The target was archease from Anaerolineaceae, possibly a single domain of the protein: MNAKQGFREIDHTADAALRIWGETLPLLFQQAALGLYALAGVRTQAGEVGSQFIHLQGKDAESLLVNFLSELLFILNEDKILCQIDRLEIHENSLTGKLKQEKVLQIQKEIKAVTYHRLKITHNGSYYQTDLVLDV

The starting binder was an antibody Fv: VH: QVQLVQSGAEVRKPGASVKVSCKASGDSFSSSIISWVRQAPGQGLEWMGSIVPILDETAYAQKFQGRVTITADESTSTAYMELSSLRSEDTAIYYCARTRFLSGAMDSWGKGTLVTVSS VL: DIQMTQSPSTLSASIGDRVTITCRASEGIRNLLAWYQQKPGKAPKLLIYKASSLHSGAPSRFSGSGSGTDFTLTISSLQPDDFATYYCQQGKGDPLTFGGGTKLEIK

Predicted complex (target, then binder):
């Protein structure tokens, strides 16, 4: 596990939860995406099958994270596409990025929603960090 | 709302290059997608590639990879498309268009730039 | 790449007719389909986005329907201004791809 960024599953009573961290806000968002896919047990066919640009807004960093992950979850469930982040910029609660698409072969667990439950992005002087609760 | 003004018609010989400009007026050039679409005489529409200026990131259709370069200058709100190693088959009208994120719809189009490749 | 198959390639119709043009994607694109109108010597003009949403300024006689792979553009009562070429386009991912076009001609 990279100490400067990463994610890990943490205990939760009825749903799934992740602890996510990164030296920058874009790195935290990238780790959150990786954590989402890992929790769902996504297996892909190797190789890029397409790309897309993405642009999202939020009222704050927490809202932006939920909007971002909810978009990725929607694409995963509806299109069977995993989005690998090629480039991501976050400025004043606005996100713009380039995503590489991989074809999904299997999803082991259904994730129903990304939640705001106790979601708070904090910075400890070295890293941004948050816990993220997912409805499964 | 964006208006797109393209440079004028060009004539080139086979093997040459051409660079077409697309100046945006209005808001949000840097955080837009600007796409290039061509149309050969009597033919349909063909997407060549796109740029998002704030990212300085491009996407290209495989057919044009290696021959097309799309760039943007944020200070002048202008996108450029350069096509190299021109062939007679590259004779077409070249459009720029503002492409919406997520939907992929092209809601504003330039008037087009005719590029003629002849010996 | 997502291939877009548009039919018919040419359609003859009379003023007042109800006209239907179809477009099929080679894989599911949800509702991420746009329709364009193009007249000779002019740039394409957006009519419909997200399969069924009418673009600002497009006449209400145009409507779109469909999702997934099969899509339809309908003109409820053909007007003289509607004789043009129509293109569909998928917006799901790069490369963005267009149908081959439908030329709508006066009968």
């Amino acid at each position: 596990m990279n100490a400067k960024q990463g994610f890990r599953e943490i205990d939760h009573t009825a749903d799934a939860a992740l602890r996510i961290w990164g030296e920058t806000l874009p790195l935290l968002f990238q780790q959150a995406a990786l954590g989402l896919y890992a929790l769902a047990g996504v297996r892909t066919q190797a190789g890029e099958v397409g790309s897309q640009f993405i642009h999202l807004q939020g009222k704050d960093a927490e809202s932006l994270l939920v909007n971002f992950l909810s978009e990725l979850l929607f694409i995963l469930n509806e299109d069977k596409i995993l989005c690998q982040i090629d480039r991501l910029e976050i400025h004043e609660n606005s996100l713009t990025g380039k995503l590489k698409q991989e074809k999904v072969l299997q999803i082991q667990k259904e994730i129903k929603a990304v939640t705001y439950h106790r979601l708070k992005i904090t910075h400890n002087g070295s890293y941004y960090q948050t816990d993220l609760v997912l409805d499964v | 709302q964006v208006q797109l003004v393209q440079s004028g018609a060009e004539v080139r010989k086979p093997g040459a290059s051409v660079k077409v400009s697309c100046k945006a007026s209005g808001d949000s050039f840097s955080s837009s997608i600007i796409s290039w679409v061509r149309q050969a005489p009597g033919q349909g529409l063909e997407w060549m590639g796109s740029i998002v200026p704030i990212l300085d990131e491009t996407a290209y259709a495989q057919k044009f990879q290696g021959r097309v370069t799309i760039t943007a200058d944020e200070s002048t709100s202008t996108a450029y498309m350069e096509l190299s190693s021109l062939r007679s088959e590259d004779t077409a009208i070249y459009y720029c268009a503002r492409t919406r994120f997520l939907s992929g719809a092209m809601d504003s189009w330039g008037k087009g730039t005719l590029v003629t490749v002849s010996s | 790449d997502i291939q877009m198959t548009q039919s018919p390639s040419t359609l003859s119709a009379s003023i007042g007719d109800r006209v239907t043009i179809t477009c099929r994607a080679s894989e599911g694109i949800r509702n991420l389909l746009a329709w364009y109108q193009q007249k000779p010597g002019k740039a394409p003009k957006l009519l419909i986005y997200k399969a069924s949403s009418l673009h600002s300024g497009a006449p209400s006689r145009f409507s779109g329907s469909g999702s997934g792979t099969d899509f339809t553009l309908t003109i409820s009562s053909l007007q003289p201004d509607d004789f043009a070429t129509y293109y569909c386009q998928q917006g799901k991912g790069d490369p963005l791809t267009f149908g081959g076009g439908t030329k709508l001609e006066i009968k």

The site spanned a sheet surface of the target, including S51, F53, H55, R87, T96 and K98, and a helical patch bearing F74 and D79. Heavy-chain loops lay on the sheet, while the light chain reached the helix and S51. Residues are numbered sequentially along each chain, not by an antibody convention. All structures and binding effects described here were computed, not measured.

## Variant 1: heavy-chain position 55

Changing L to I at heavy-chain position 55, in CDR-H2, brought a large predicted gain. Both side chains packed on target E89, T96 and G97. Isoleucine also packed on target R87, where leucine had made a backbone hydrogen bond, and heavy-chain E57 lost its salt bridge to target K98. Isoleucine branches closer to the backbone, a shape that may fit this flat sheet better. This variant became the best design so far.

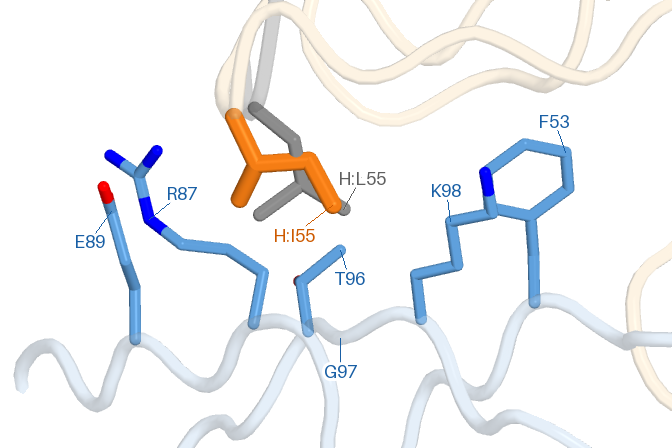
Heavy-chain L to I at position 55 near target R87, E89, T96 and G97, with the old side chain gray, the new one orange and the target's residues blue. These views use one predicted model apiece and draw its polar contacts as dashes; the text goes by what most predictions agree on, which may be fewer bonds.

## Variant 2: heavy-chain position 57

With E changed to R at heavy-chain position 57, predicted affinity decreased sharply. The glutamate, though close to the like charge of target D86, had packed on target R87 and K98 and formed a salt bridge with R87. The variant could not be placed reliably on the target. Arginine was probably repelled by those basic residues, and glutamate stayed.

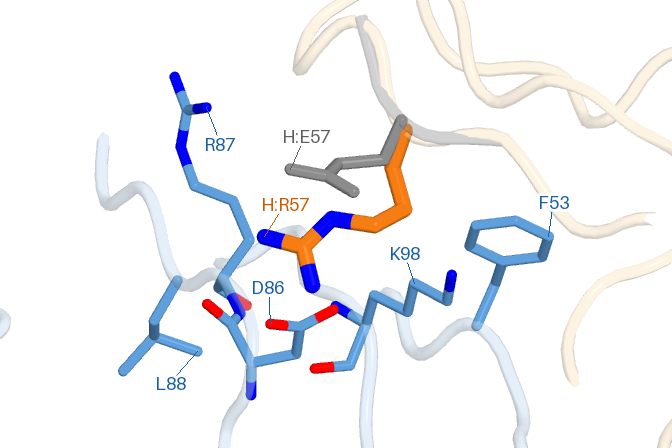
Heavy-chain E to R at position 57, overlaid on the earlier design's pose, near target D86, R87 and K98.

## Variant 3: heavy-chain positions 31, 33 and 101

Three heavy-chain changes came together: S to T at position 31, I to L at position 33 and F to Y at position 101. The modelled interface improved. In CDR-H1, T31 packed on target H55, whereas serine had made no lasting contact, and L33 kept the contact with target F53. In CDR-H3, Y101 lay on target F53, I54 and H55, as phenylalanine had. Heavy-chain I54 also reached target H91, and light-chain R30 added packing on target D79.

Threonine's extra methyl group may have helped, but no single change could be credited. All three were carried forward.

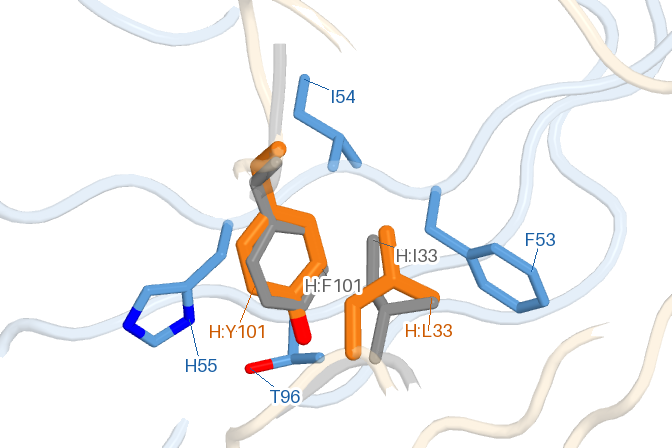
Heavy-chain F to Y at position 101 and I to L at position 33, with target F53, I54, H55 and T96.

## Variant 4: heavy-chain positions 50 and 101, light-chain position 94

Combining heavy-chain S to G at position 50 and Y to H at position 101 with light-chain D to S at position 94 gave a large predicted loss. Heavy-chain S50 had only grazed target F53, Y101 had covered target F53 through H55, and light-chain D94 had hydrogen-bonded to target S51. No dependable binding arrangement emerged. Histidine's smaller, more polar ring may have covered the strand poorly, though the other changes could have been responsible. None was kept.

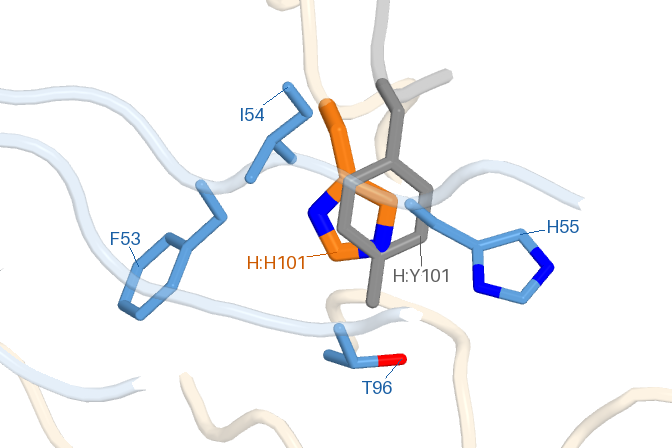
Heavy-chain Y to H at position 101, with target F53, I54, H55 and T96.

## Variant 5: light-chain position 92

The change of K to H at light-chain position 92, in CDR-L3, decreased predicted affinity. Lysine had packed on target D79 and made a backbone hydrogen bond to target Q101. Histidine still packed on D79 and hydrogen-bonded to it, but the link to Q101 was gone. A flexible, positive side chain probably suited this acidic spot better than a mostly neutral ring, and lysine was retained.

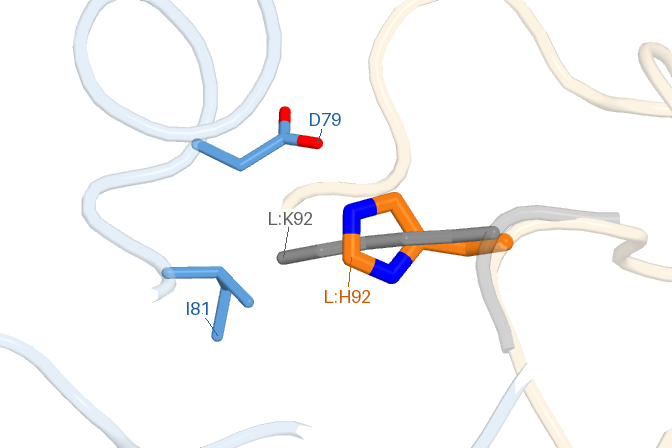
Light-chain K to H at position 92, with target D79 and I81.

## Variant 6: heavy-chain position 55

When heavy-chain position 55 went back from I to L, the modelled interface deteriorated. Leucine kept the packing on target E89, T96 and G97 and added F53, but lacked the backbone hydrogen bond to R87 that isoleucine made in this design. Heavy-chain E57 switched its salt bridge from target R87 to K98, and light-chain R30 and K92 lost contacts with target D79 and Q101, respectively. Isoleucine, now favored in two backgrounds, stayed; it may have seated the whole Fv better.

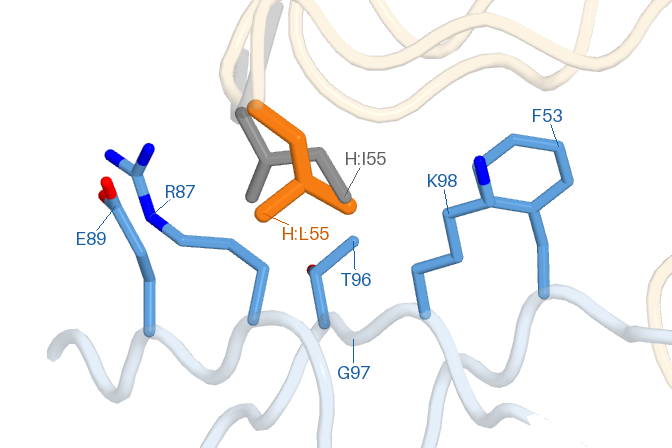
Heavy-chain I to L at position 55, with target F53, R87, E89, T96, G97 and K98.

## Variant 7: heavy-chain position 57

Shortening E to D at heavy-chain position 57 produced a predicted loss. Aspartate gave up the salt bridge to target R87 and the packing on R87 and K98, yet remained near the acidic target D86. Taken with the arginine variant, this suggested that the position needed both a negative charge and enough length to reach its partners. Glutamate remained.

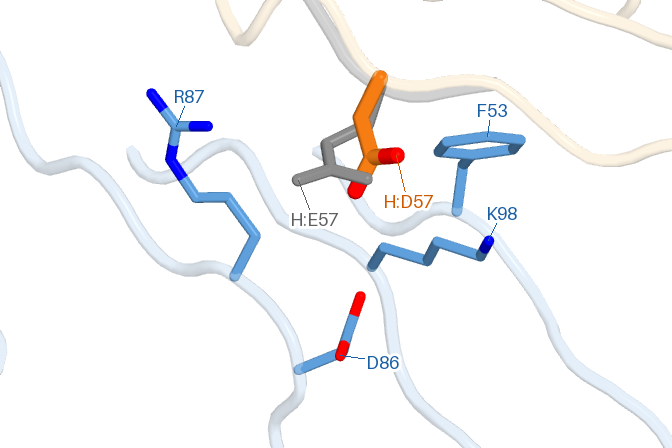
Heavy-chain E to D at position 57, with target D86, R87 and K98.

## Variant 8: heavy-chain position 33

Predicted affinity was essentially unchanged by L to Y at heavy-chain position 33. Both residues packed on target F53, and in the variant heavy-chain I55 also packed on target R87. There appeared to be room for a ring but no advantage in one, so leucine stayed.

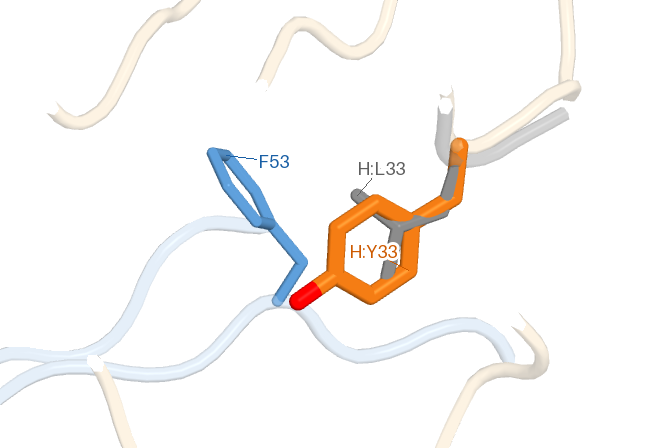
Heavy-chain L to Y at position 33, with target F53.

## Variant 9: light-chain position 94

Changing D to N at light-chain position 94, in CDR-L3, increased predicted affinity. Asparagine kept aspartate's packing and hydrogen bonds with target S51, including the one between their backbones. Heavy-chain I55 packed on target R87, but it had also done so in the previous two variants, so the contacts did not explain the gain. A neutral amide may simply cost less to shield from water than a carboxylate. This became the best design so far.

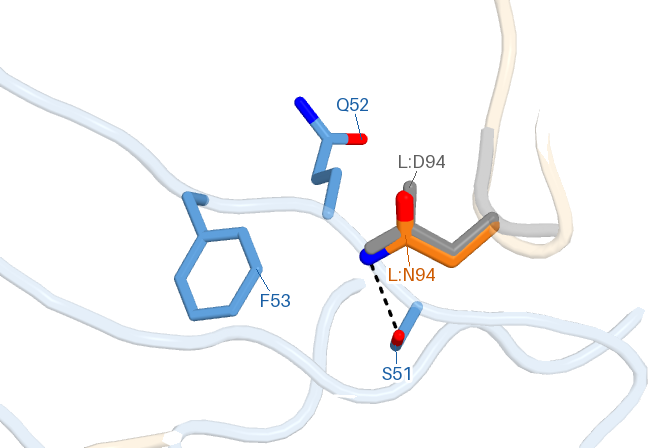
Light-chain D to N at position 94, with target S51, Q52 and F53.

## Variant 10: light-chain position 30

A predicted loss followed the change of R to N at light-chain position 30, in CDR-L1. Arginine had packed on target F74, E78 and D79 and formed a salt bridge with D79. Asparagine made only a hydrogen bond to D79. It probably lacked the reach and charge for this acidic helix, and arginine was kept.

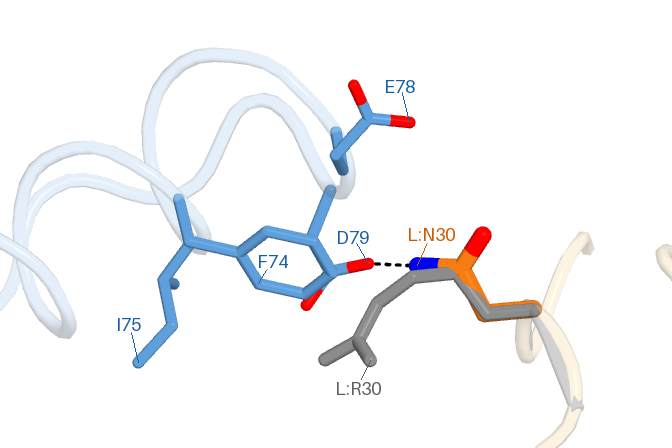
Light-chain R to N at position 30, with target F74, I75, E78 and D79.

## Variant 11: heavy-chain position 101, light-chain positions 30 and 94

This variant joined heavy-chain Y to L at position 101 with light-chain R to P at position 30 and N to D at position 94. The modelled interface deteriorated severely, and its geometry became uncertain. The changes removed the ring lying on target F53 through H55, took away the charge paired with target D79, and reversed the previous gain beside target S51. Their shares could not be separated, and all were discarded.

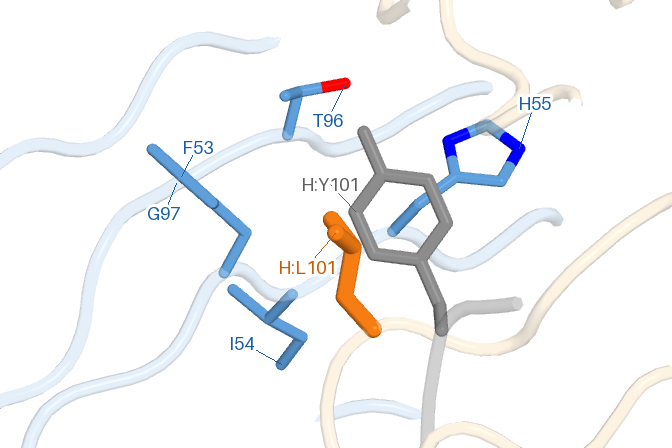
Heavy-chain Y to L at position 101, with target F53, I54, H55 and T96.

## Variant 12: light-chain position 30

On its own, R to F at light-chain position 30 caused a large predicted loss, leaving no trustworthy model of the complex. A phenyl ring might in principle pack on target F74, but it could neither replace the salt bridge to D79 nor hydrogen-bond as asparagine had. The acidic E78 and D79 seemed to govern what this patch accepted, and arginine stayed.

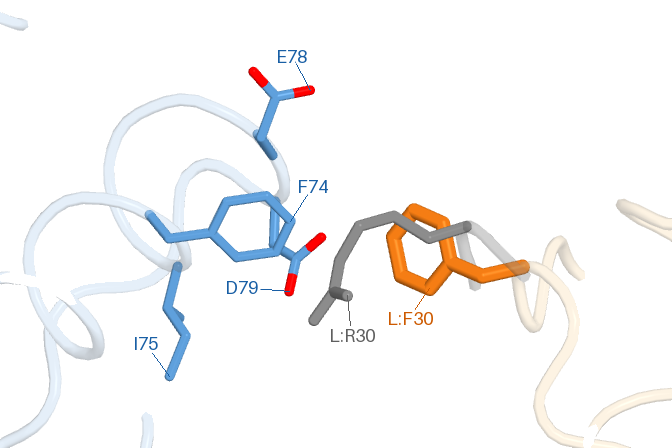
Light-chain R to F at position 30, with target F74, I75, E78 and D79.

## Variant 13: heavy-chain positions 33, 58 and 101

With heavy-chain L to A at position 33, T to D at position 58 and Y to H at position 101, predicted affinity decreased steeply. L33 and Y101 had both packed on target F53, and T58 had made a backbone hydrogen bond to target K98. The variant had no well-defined placement. Shrinking both side chains may have left F53 poorly covered, although no change was isolated. The set was dropped.

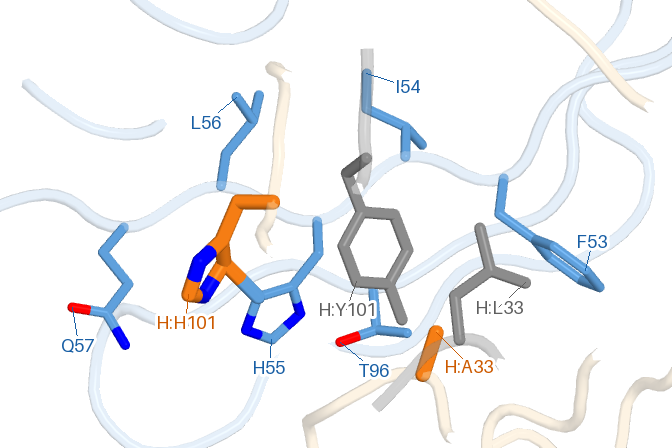
Heavy-chain Y to H at position 101 and L to A at position 33, with target F53, I54, H55 and T96.

## Variant 14: heavy-chain position 50

The modelled interface deteriorated markedly after S to R at heavy-chain position 50. Serine had sat at the edge of contact with target F53, and with arginine the binding arrangement could not be established. A long, charged side chain probably crowded the hydrophobic packing there, so serine remained.

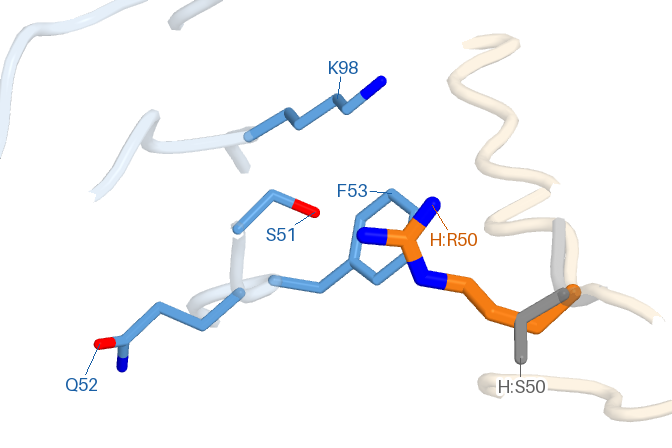
Heavy-chain S to R at position 50, overlaid on the earlier design's pose, near target S51, Q52, F53 and K98.

## Variant 15: heavy-chain positions 31 and 102, light-chain position 30

Heavy-chain T to H at position 31 and L to Y at position 102, together with light-chain R to T at position 30, gave a large predicted loss. H31 kept the packing on target H55 and added a hydrogen bond to T96. Whereas L102 had packed only on target E71, Y102 also reached target I54, H55 and L56 and hydrogen-bonded to the H55 backbone.

Light-chain T30, however, made no consistent contact. Light-chain K92 and N94 lost their backbone hydrogen bonds to the target, and heavy-chain I54 left target H91. The weakened light-chain hold may have outweighed the added contacts, in keeping with the other replacements of R30. None of the changes was adopted.

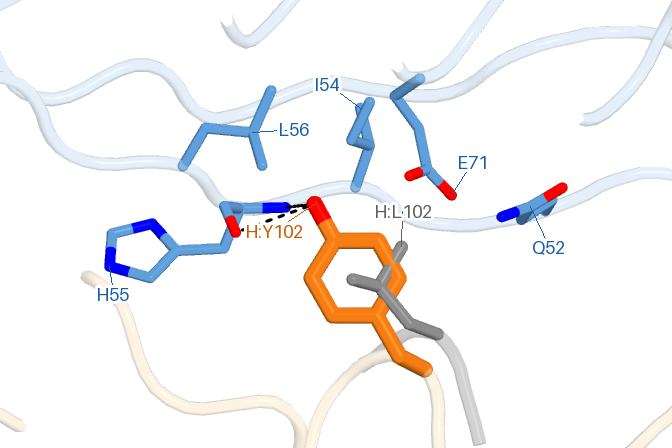
Heavy-chain L to Y at position 102, with target I54, H55, L56 and E71.

## What the predictions favor

The best design overall was variant 9: VH: QVQLVQSGAEVRKPGASVKVSCKASGDSFSTSLISWVRQAPGQGLEWMGSIVPIIDETAYAQKFQGRVTITADESTSTAYMELSSLRSEDTAIYYCARTRYLSGAMDSWGKGTLVTVSS VL: DIQMTQSPSTLSASIGDRVTITCRASEGIRNLLAWYQQKPGKAPKLLIYKASSLHSGAPSRFSGSGSGTDFTLTISSLQPDDFATYYCQQGKGNPLTFGGGTKLEIK

It carried heavy-chain T31, L33, I55 and Y101 and light-chain N94. Its predicted gain over the starting design was large, and its interface was modelled with confidence.

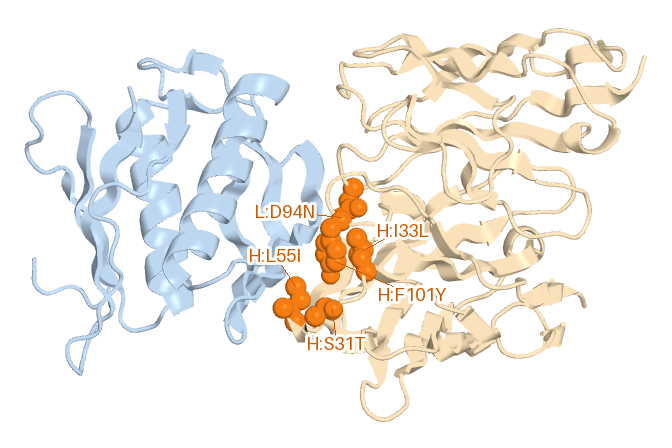
The final complex, with the target pale blue, the binder pale orange and side chains that differ from the start as orange spheres.

On the target's sheet, the predictions favor hydrophobic cover for F53, with leucine or tyrosine at heavy-chain position 33 and tyrosine at 101, although 101 was never changed alone. They favor isoleucine over leucine at heavy-chain position 55, against target E89, T96 and G97, and a full-length glutamate at 57, facing target R87 and K98. In the light chain, they favor arginine at 30 and lysine at 92 beside target D79, and a neutral amide at 94 beside target S51.

They argue against arginine at heavy-chain position 50 or 57, a shorter acid at 57, and giving up either light-chain positive charge near the acidic helix.